A phenylalanine on one of the target's helices sat amid the binding site, facing the third and fourth helices of a 78-residue minibinder. The target was a helix-turn-helix transcriptional regulator from Endozoicomonas. All structures and effects on binding were computed with a model, and none was measured.

Target sequence: MDNGLLFNLKSLSQWMNLSSKKEIVKNLHKLGIPFVELTNGEVVTLYSALERGFQKNAMEEAEELIRMDEVLKLTKACRASINNYVAQGSFPQKIQLGPRKVAWRKAEVLQWVEGKRDW

Starting binder: SLKEEFIKLVKKIVNEAENEEEKQKLAKKIAKKKSEMLKSGIKFSEEDLQKVGGILFRGAMAGKISWYFAWKSLKIAQ

Predicted complex (target, then binder):
């Protein structure tokens, strides 16, 4: 029942809040969502393909790296607190990008903010 | 209902939250409601999935919520 739901241009337009086929298709490609374009110009995809698009983009977001200033913004913490949490092993592991360049995985910082892991 | 409350909270975080403090408060409420729905065995209908999925998709596309949050929220019907 749920796995058979089809989306066409009309339903995609409503779902994405986009009014043109060009923009709908552009975003399907950008987000890596598979679809079929019919000979009459119609676009069709499955709800399951849209859901996998969520997953794919969440995984790419998880590889997104952020630096200390964005960490402070997301956590509402001061630098000293973050440094203490890192030293205690109670914060996501930093990634050394160079001699004086460190970053964190944005998704891990967000998980920490949500309280999903103790780290 | 728990479904309606969940959908209302998702609408708030995507459409009404203006700063990170409000987003964090709403995200905690959404996580709690998700836990309550899972404990109660509540599942989304196909119509509910379309509605809540559209809200989450548009929010993530606009940068109002993370894709991680959107994906986790959509998985509630599992």
């Amino acid at each position: 029942m749920d796995n058979g739901l089809l989306f066409n241009l009309k339903s995609l337009s409503q779902w994405m809040n986009l009014s043109s086929k060009k923009e709908i298709v552009k975003n399907l490609h950008k987000l890596g969502i598979p679809f079929v374009e019919l000979t009459n110009g119609e676009v069709v995809t499955l709800y399951s393909a849209l859901e996998r698009g969520f997953q794919k983009n969440a995984m790419e977001e998880a590889e997104e790296l952020i630096r200390m200033d964005e960490v402070l913004k997301l956590t509402k913490a001061c630098r000293a607190s973050i440094n203490n949490y890192v030293a205690q092993g109670s914060f996501p592991q930093k990634i050394q990008l160079g001699p004086r360049k460190v970053a964190w995985r944005k998704a891990e910082v967000l998980q920490w903010v949500e309280g999903k892991r103790d780290w | 209902s728990l479904k309606e409350e969940f959908i209302k909270l998702v609408k708030k975080i995507v459409n009404e939250a203006e700063n990170e403090e409000e987003k964090q408060k709403l995200a905690k409420k959404i996580a709690k409601k998700k836990s309550e729905m899972l404990k109660s065995g509540i599942k989304f209908s196909e119509e509910d999935l379309q509605k809540v999925g559209g809200i989450l998709f548009r929010g993530a596309m606009a940068g109002k919520i993370s894709w991680y949050f959107a994906w986790k929220s959509l998985k509630i019907a599992q």

That phenylalanine, target F54, met binder F57, W67, A70, W71 and L74. Elsewhere, binder R58 hydrogen-bonded to the backbone of target W15, and binder Q24, on helix 2, rested against target V113. Each trial edited the baseline, meaning the best binder so far, and was compared with it.

## Trial 1: F69V

F69V, in helix 4, decreased predicted affinity. The phenylalanine had only grazed target E114, whereas valine sat against it, and binder Q50 gained contact with target Y47. These added contacts did not explain the decline. The edit was dropped.

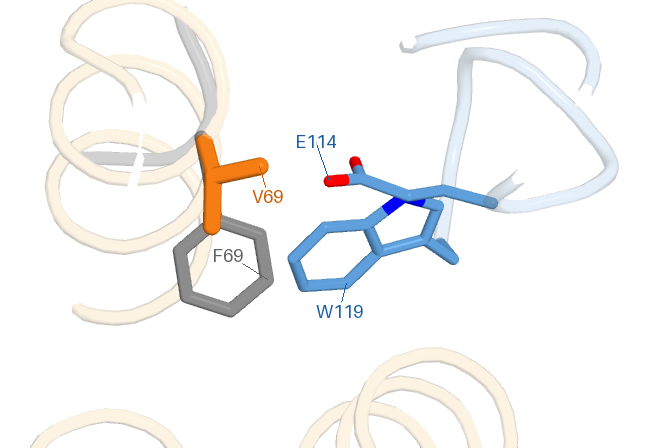
F69V near target E114 and W119, with the old side chain in gray, the new one in orange and target residues in blue. These views use one predicted model apiece and draw its polar contacts as dashes; only those that persist from model to model count as bonds in the text.

## Trial 2: G53Y

With G53Y in helix 3, the design was far less likely to bind, by the model. Glycine had lain just within reach of target W15 and F54, and the variant could not be placed reliably. A tyrosine ring probably needed more room than that close approach allowed, and glycine stayed.

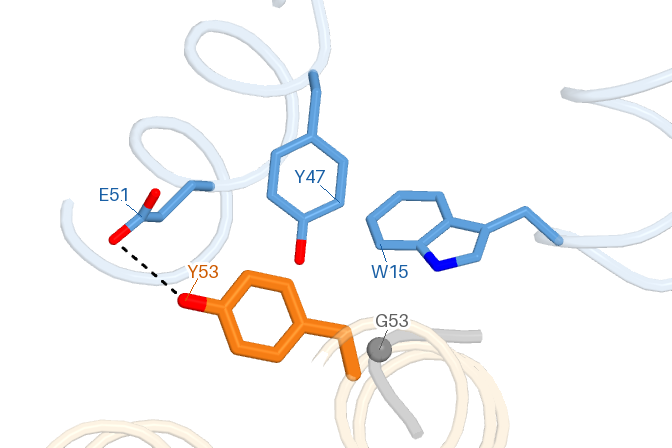
G53Y with target W15, Y47 and E51.

## Trial 3: G54V

G54V, one residue along, was expected to hurt and was not kept. Binder G54 had brushed target W15, and with valine the arrangement of the complex became uncertain. Valine branches close to the backbone, so it may have crowded the tryptophan.

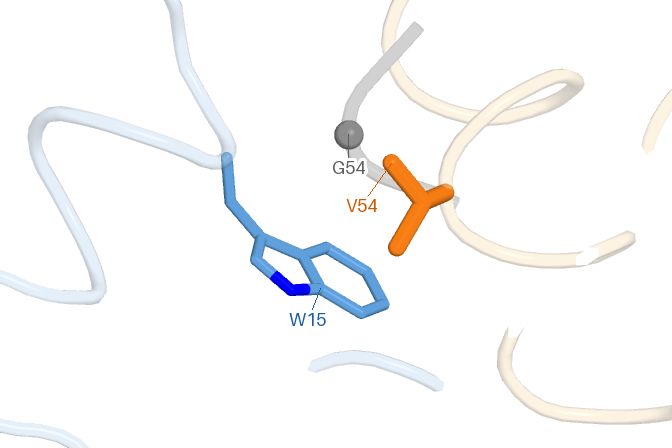
G54V beside target W15.

## Trial 4: Y68K and A70E

Together, Y68K and A70E in helix 4 sharply decreased predicted affinity. Binder Y68 had leaned on target Q111 and made a backbone hydrogen bond to target E61, while binder A70 had met target F54. No dependable complex emerged. Losing the ring or pressing a charge against a nonpolar surface could each have been responsible, and both edits were discarded.

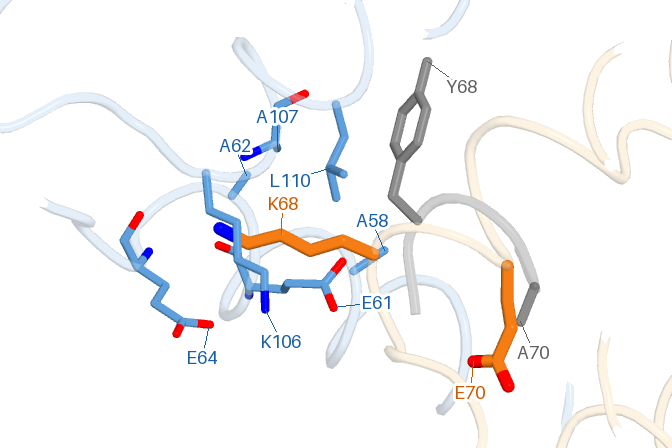
Y68K and A70E laid onto the earlier design's pose, near target A58, E61, A62 and L110.

## Trial 5: S66D

S66D, in the loop before helix 4, made binding less likely, by the model. Serine had nestled against target L110, and the variant's placement was unclear. A carboxylate plausibly fitted poorly beside that leucine and the nearby acidic target E61. The baseline kept serine.

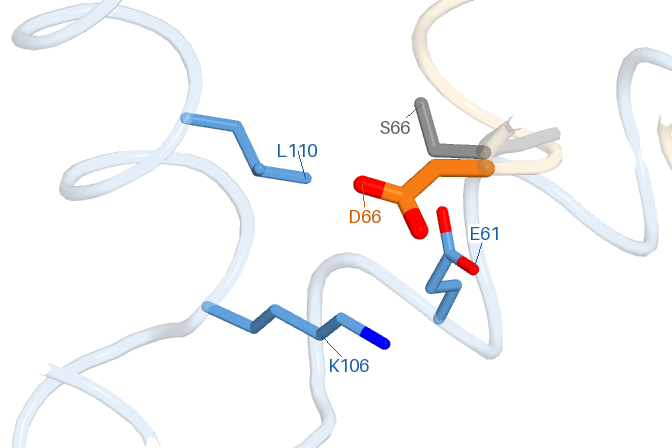
S66D with target E61, K106 and L110.

## Trial 6: L56A and K72Q

Predicted affinity was about the same after L56A in helix 3 and K72Q in helix 4. Alanine, like leucine, only skimmed target F54, and neither residue at binder position 72 held a steady target contact. Binder Q50 and G53 gained hydrogen bonds to target S11 and W15, respectively, while binder R58 lost contact with target N17. The rearrangement brought no net benefit, so neither edit was carried forward.

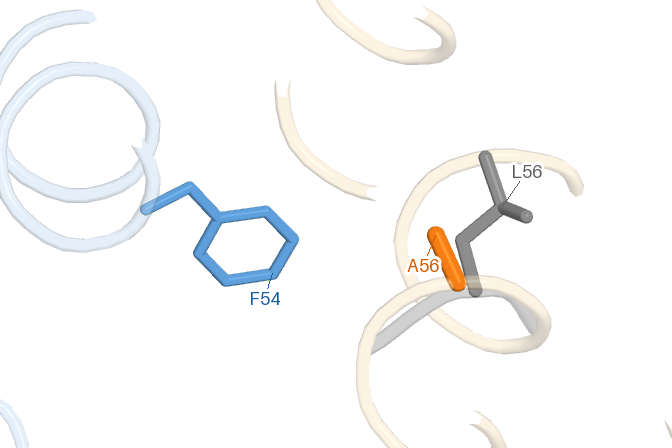
L56A beside target F54.

## Trial 7: F57D

F57D, in helix 3, was expected to hurt greatly and was rejected. The ring had occupied a hydrophobic patch formed by target W15, M16, L31 and F54, and without it the model found no convincing fit. Aspartate would cover little of that patch, and stripping water from its charge would probably be costly.

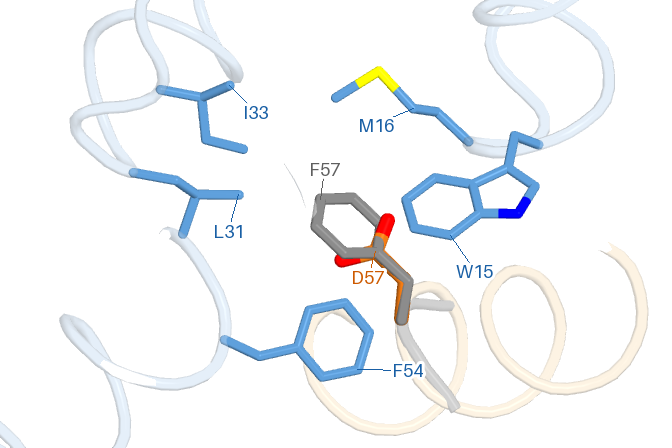
F57D laid onto the earlier design's pose, among target W15, M16, L31, I33 and F54.

## Trial 8: E46D and F57V

A large decrease in predicted affinity followed E46D and F57V, both in helix 3. Binder E46 had touched target L5 and lain near the like charge of target D2; aspartate retained that charge on a shorter side chain. Valine kept binder position 57 nonpolar but may have been too small for the patch. The complex was poorly defined and the two effects could not be separated. Neither edit was kept.

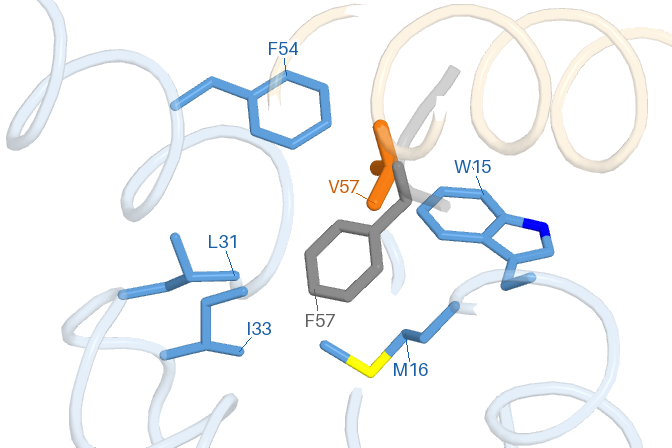
F57V among target W15, M16, L31, I33 and F54.

## Trial 9: G54S

G54S left predicted affinity essentially unchanged. Where glycine had hardly reached target W15, serine lay against it and hydrogen-bonded to its backbone, although binder L74 lost contact with target E51. The position seemed to tolerate a small polar side chain better than branched valine. The baseline stayed as it was.

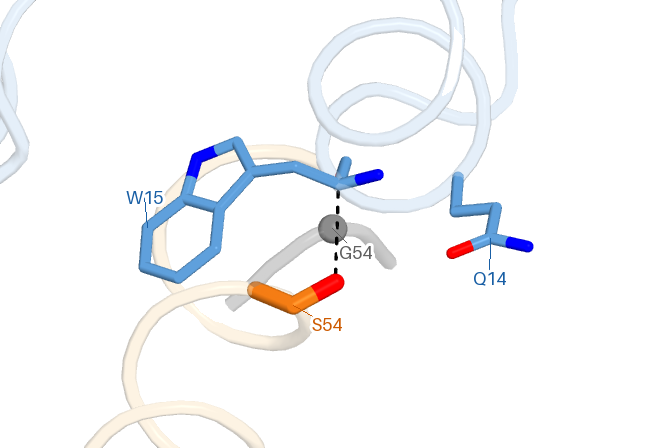
G54S with target Q14 and W15.

## Trial 10: W67Y

By the model, W67Y in helix 4 made the design less likely to bind. Tyrosine preserved the contacts with target L31, F54, N57, A58 and E61, including the backbone hydrogen bond to E61, while binder L74 slipped away from target E51. The smaller ring perhaps covered the same surface less fully. Tryptophan was retained.

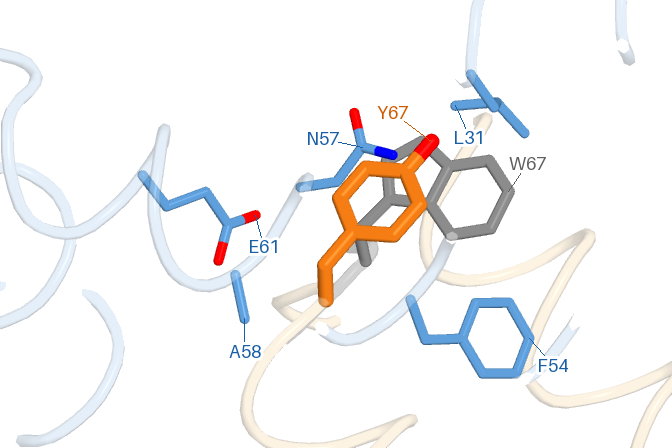
W67Y against target L31, F54, N57, A58 and E61.

## Trial 11: L56A

On its own, L56A decreased predicted affinity steeply and was set aside. Leucine had made only glancing contact with target F54, yet the variant had no reliable placement. The contacts did not explain why the same edit had been tolerated alongside K72Q, so that earlier result was weak evidence that leucine was dispensable.

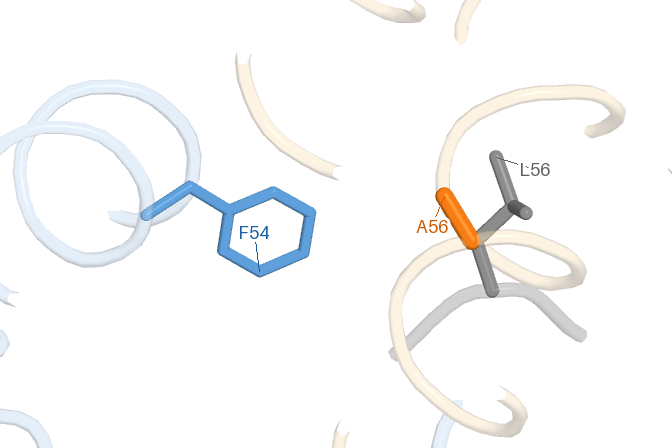
L56A next to target F54.

## Trial 12: A70D

A70D was expected to hurt severely. Alanine's methyl group had rested on target F54, and with aspartate the model could not settle on a complex. As may have happened with A70E, a charge was probably forced against the aromatic ring. The edit was dropped.

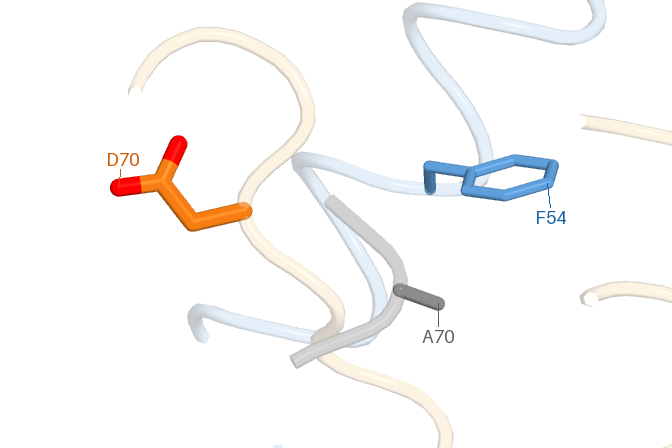
A70D laid onto the earlier design's pose, beside target F54.

## Trial 13: A70F

A70F left the design much less likely to bind, by the model. Alanine's contact with target F54 again gave way to an uncertain complex. Since both a charged and a bulky nonpolar replacement fared badly, the space probably suited only a small side chain. Alanine stayed.

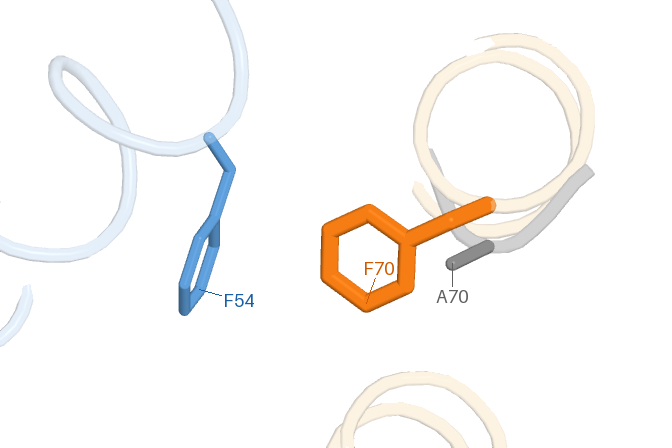
A70F beside target F54.

## Trial 14: E20K

E20K, in helix 2, increased predicted affinity. Glutamate had made marginal contact with target K76, whereas lysine lay against target W112 and V113, and binder Q24 gained contact with target G115. Those nonpolar partners suggested that lysine's hydrocarbon stretch mattered more than its charge. This variant became the baseline.

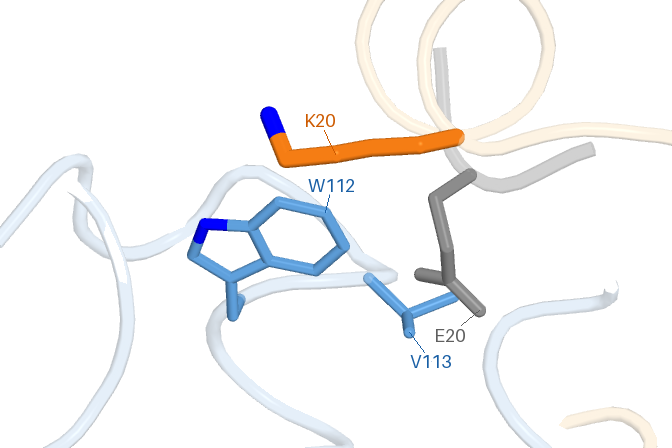
E20K near target W112 and V113, with the old binder laid onto the new pose.

## Trial 15: E18K and W67F

Pairing E18K with W67F decreased predicted affinity. In its loop, binder position 18 lost a faint contact with target K76. Binder F67 kept the tryptophan's partners, and binder Q50, Y68 and W71 even gained contacts. A cost from shrinking the ring would agree with W67Y, but neither edit was isolated here, and neither was kept.

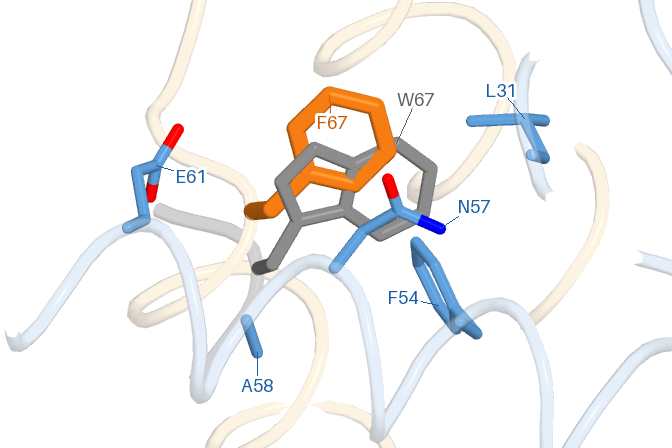
W67F against target L31, F54, N57, A58 and E61.

## Trial 16: K20F

K20F was expected to help and entered the baseline. Phenylalanine held the lysine's contacts with target W112 and V113 and also reached target A77 and Y85. Binder Q24 gained a hydrogen bond to target R117, while binder M61 lost contact with target N27. The result supported the inference that this patch favored nonpolar surface and needed no positive charge.

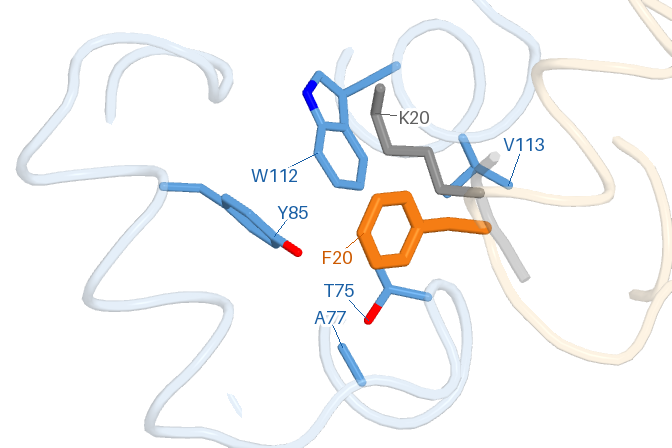
K20F among target T75, A77, Y85, W112 and V113.

## Trial 17: G54S and L74Y

With G54S and L74Y, predicted affinity increased, and both edits were carried forward. Serine again hydrogen-bonded to the backbone of target W15. In helix 4, leucine had touched target Y47, E51 and F54; tyrosine stayed against E51 and F54 and added hydrogen bonds to Y47 and E51. Binder F57 also reached target I33, although binder F20 drew away from target A77 and Y85.

A ring tipped with a hydroxyl plausibly suited this border between nonpolar and polar surface. G54S alone had been neutral on an earlier baseline, but L74Y was never tried alone, so the gain belonged to the pair.

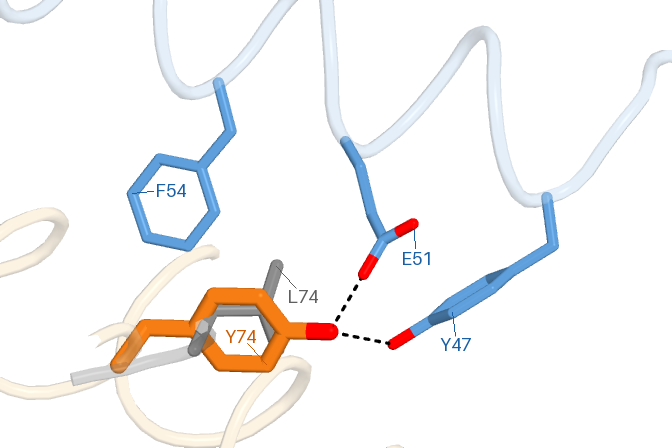
L74Y with target Y47, E51 and F54.

## Trial 18: W71Y

W71Y, in helix 4, was expected to make little difference. Both rings lay against target F54, Q55 and A58, suggesting that tyrosine covered enough surface here, unlike at binder position 67. The baseline kept tryptophan.

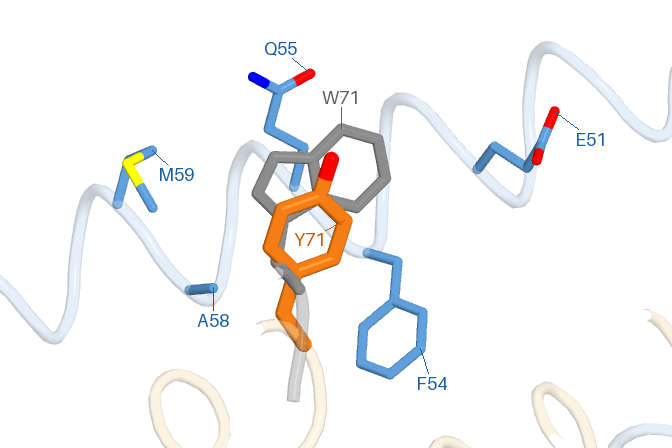
W71Y with target E51, F54, Q55, A58 and M59.

## The final design and what the predictions favored

The best design came from trial 17 and differed from the start by E20F (by way of lysine), G54S and L74Y. Its predicted affinity was far higher than the starting binder's, and its interface was modelled with confidence.

Final binder: SLKEEFIKLVKKIVNEAENFEEKQKLAKKIAKKKSEMLKSGIKFSEEDLQKVGSILFRGAMAGKISWYFAWKSYKIAQ

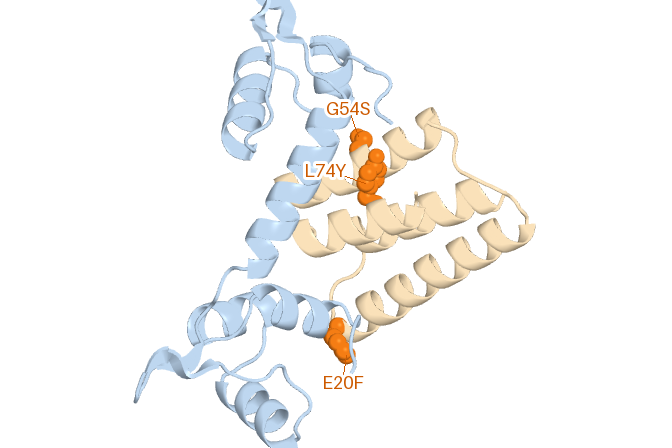
The whole final complex, with the target in pale blue, the binder in pale orange and side chains that differ from the start as orange spheres.

The predictions favored an aromatic core around target F54: phenylalanine at binder position 57, tryptophan at 67, tryptophan or tyrosine at 71, and a small alanine at 70. Beyond that core, they favored phenylalanine at binder position 20 against target W112 and V113. They also favored binder Y74, hydrogen-bonding to target Y47 and E51, together with binder S54 at the backbone of target W15.

On the binder, the changes to avoid were bulk at the close approaches (tyrosine at 53, valine at 54, phenylalanine at 70), aspartate at 57, 66 or 70, and a smaller ring at 67. Binder L56 and F69 were also safer left in place, although their contacts did not show why.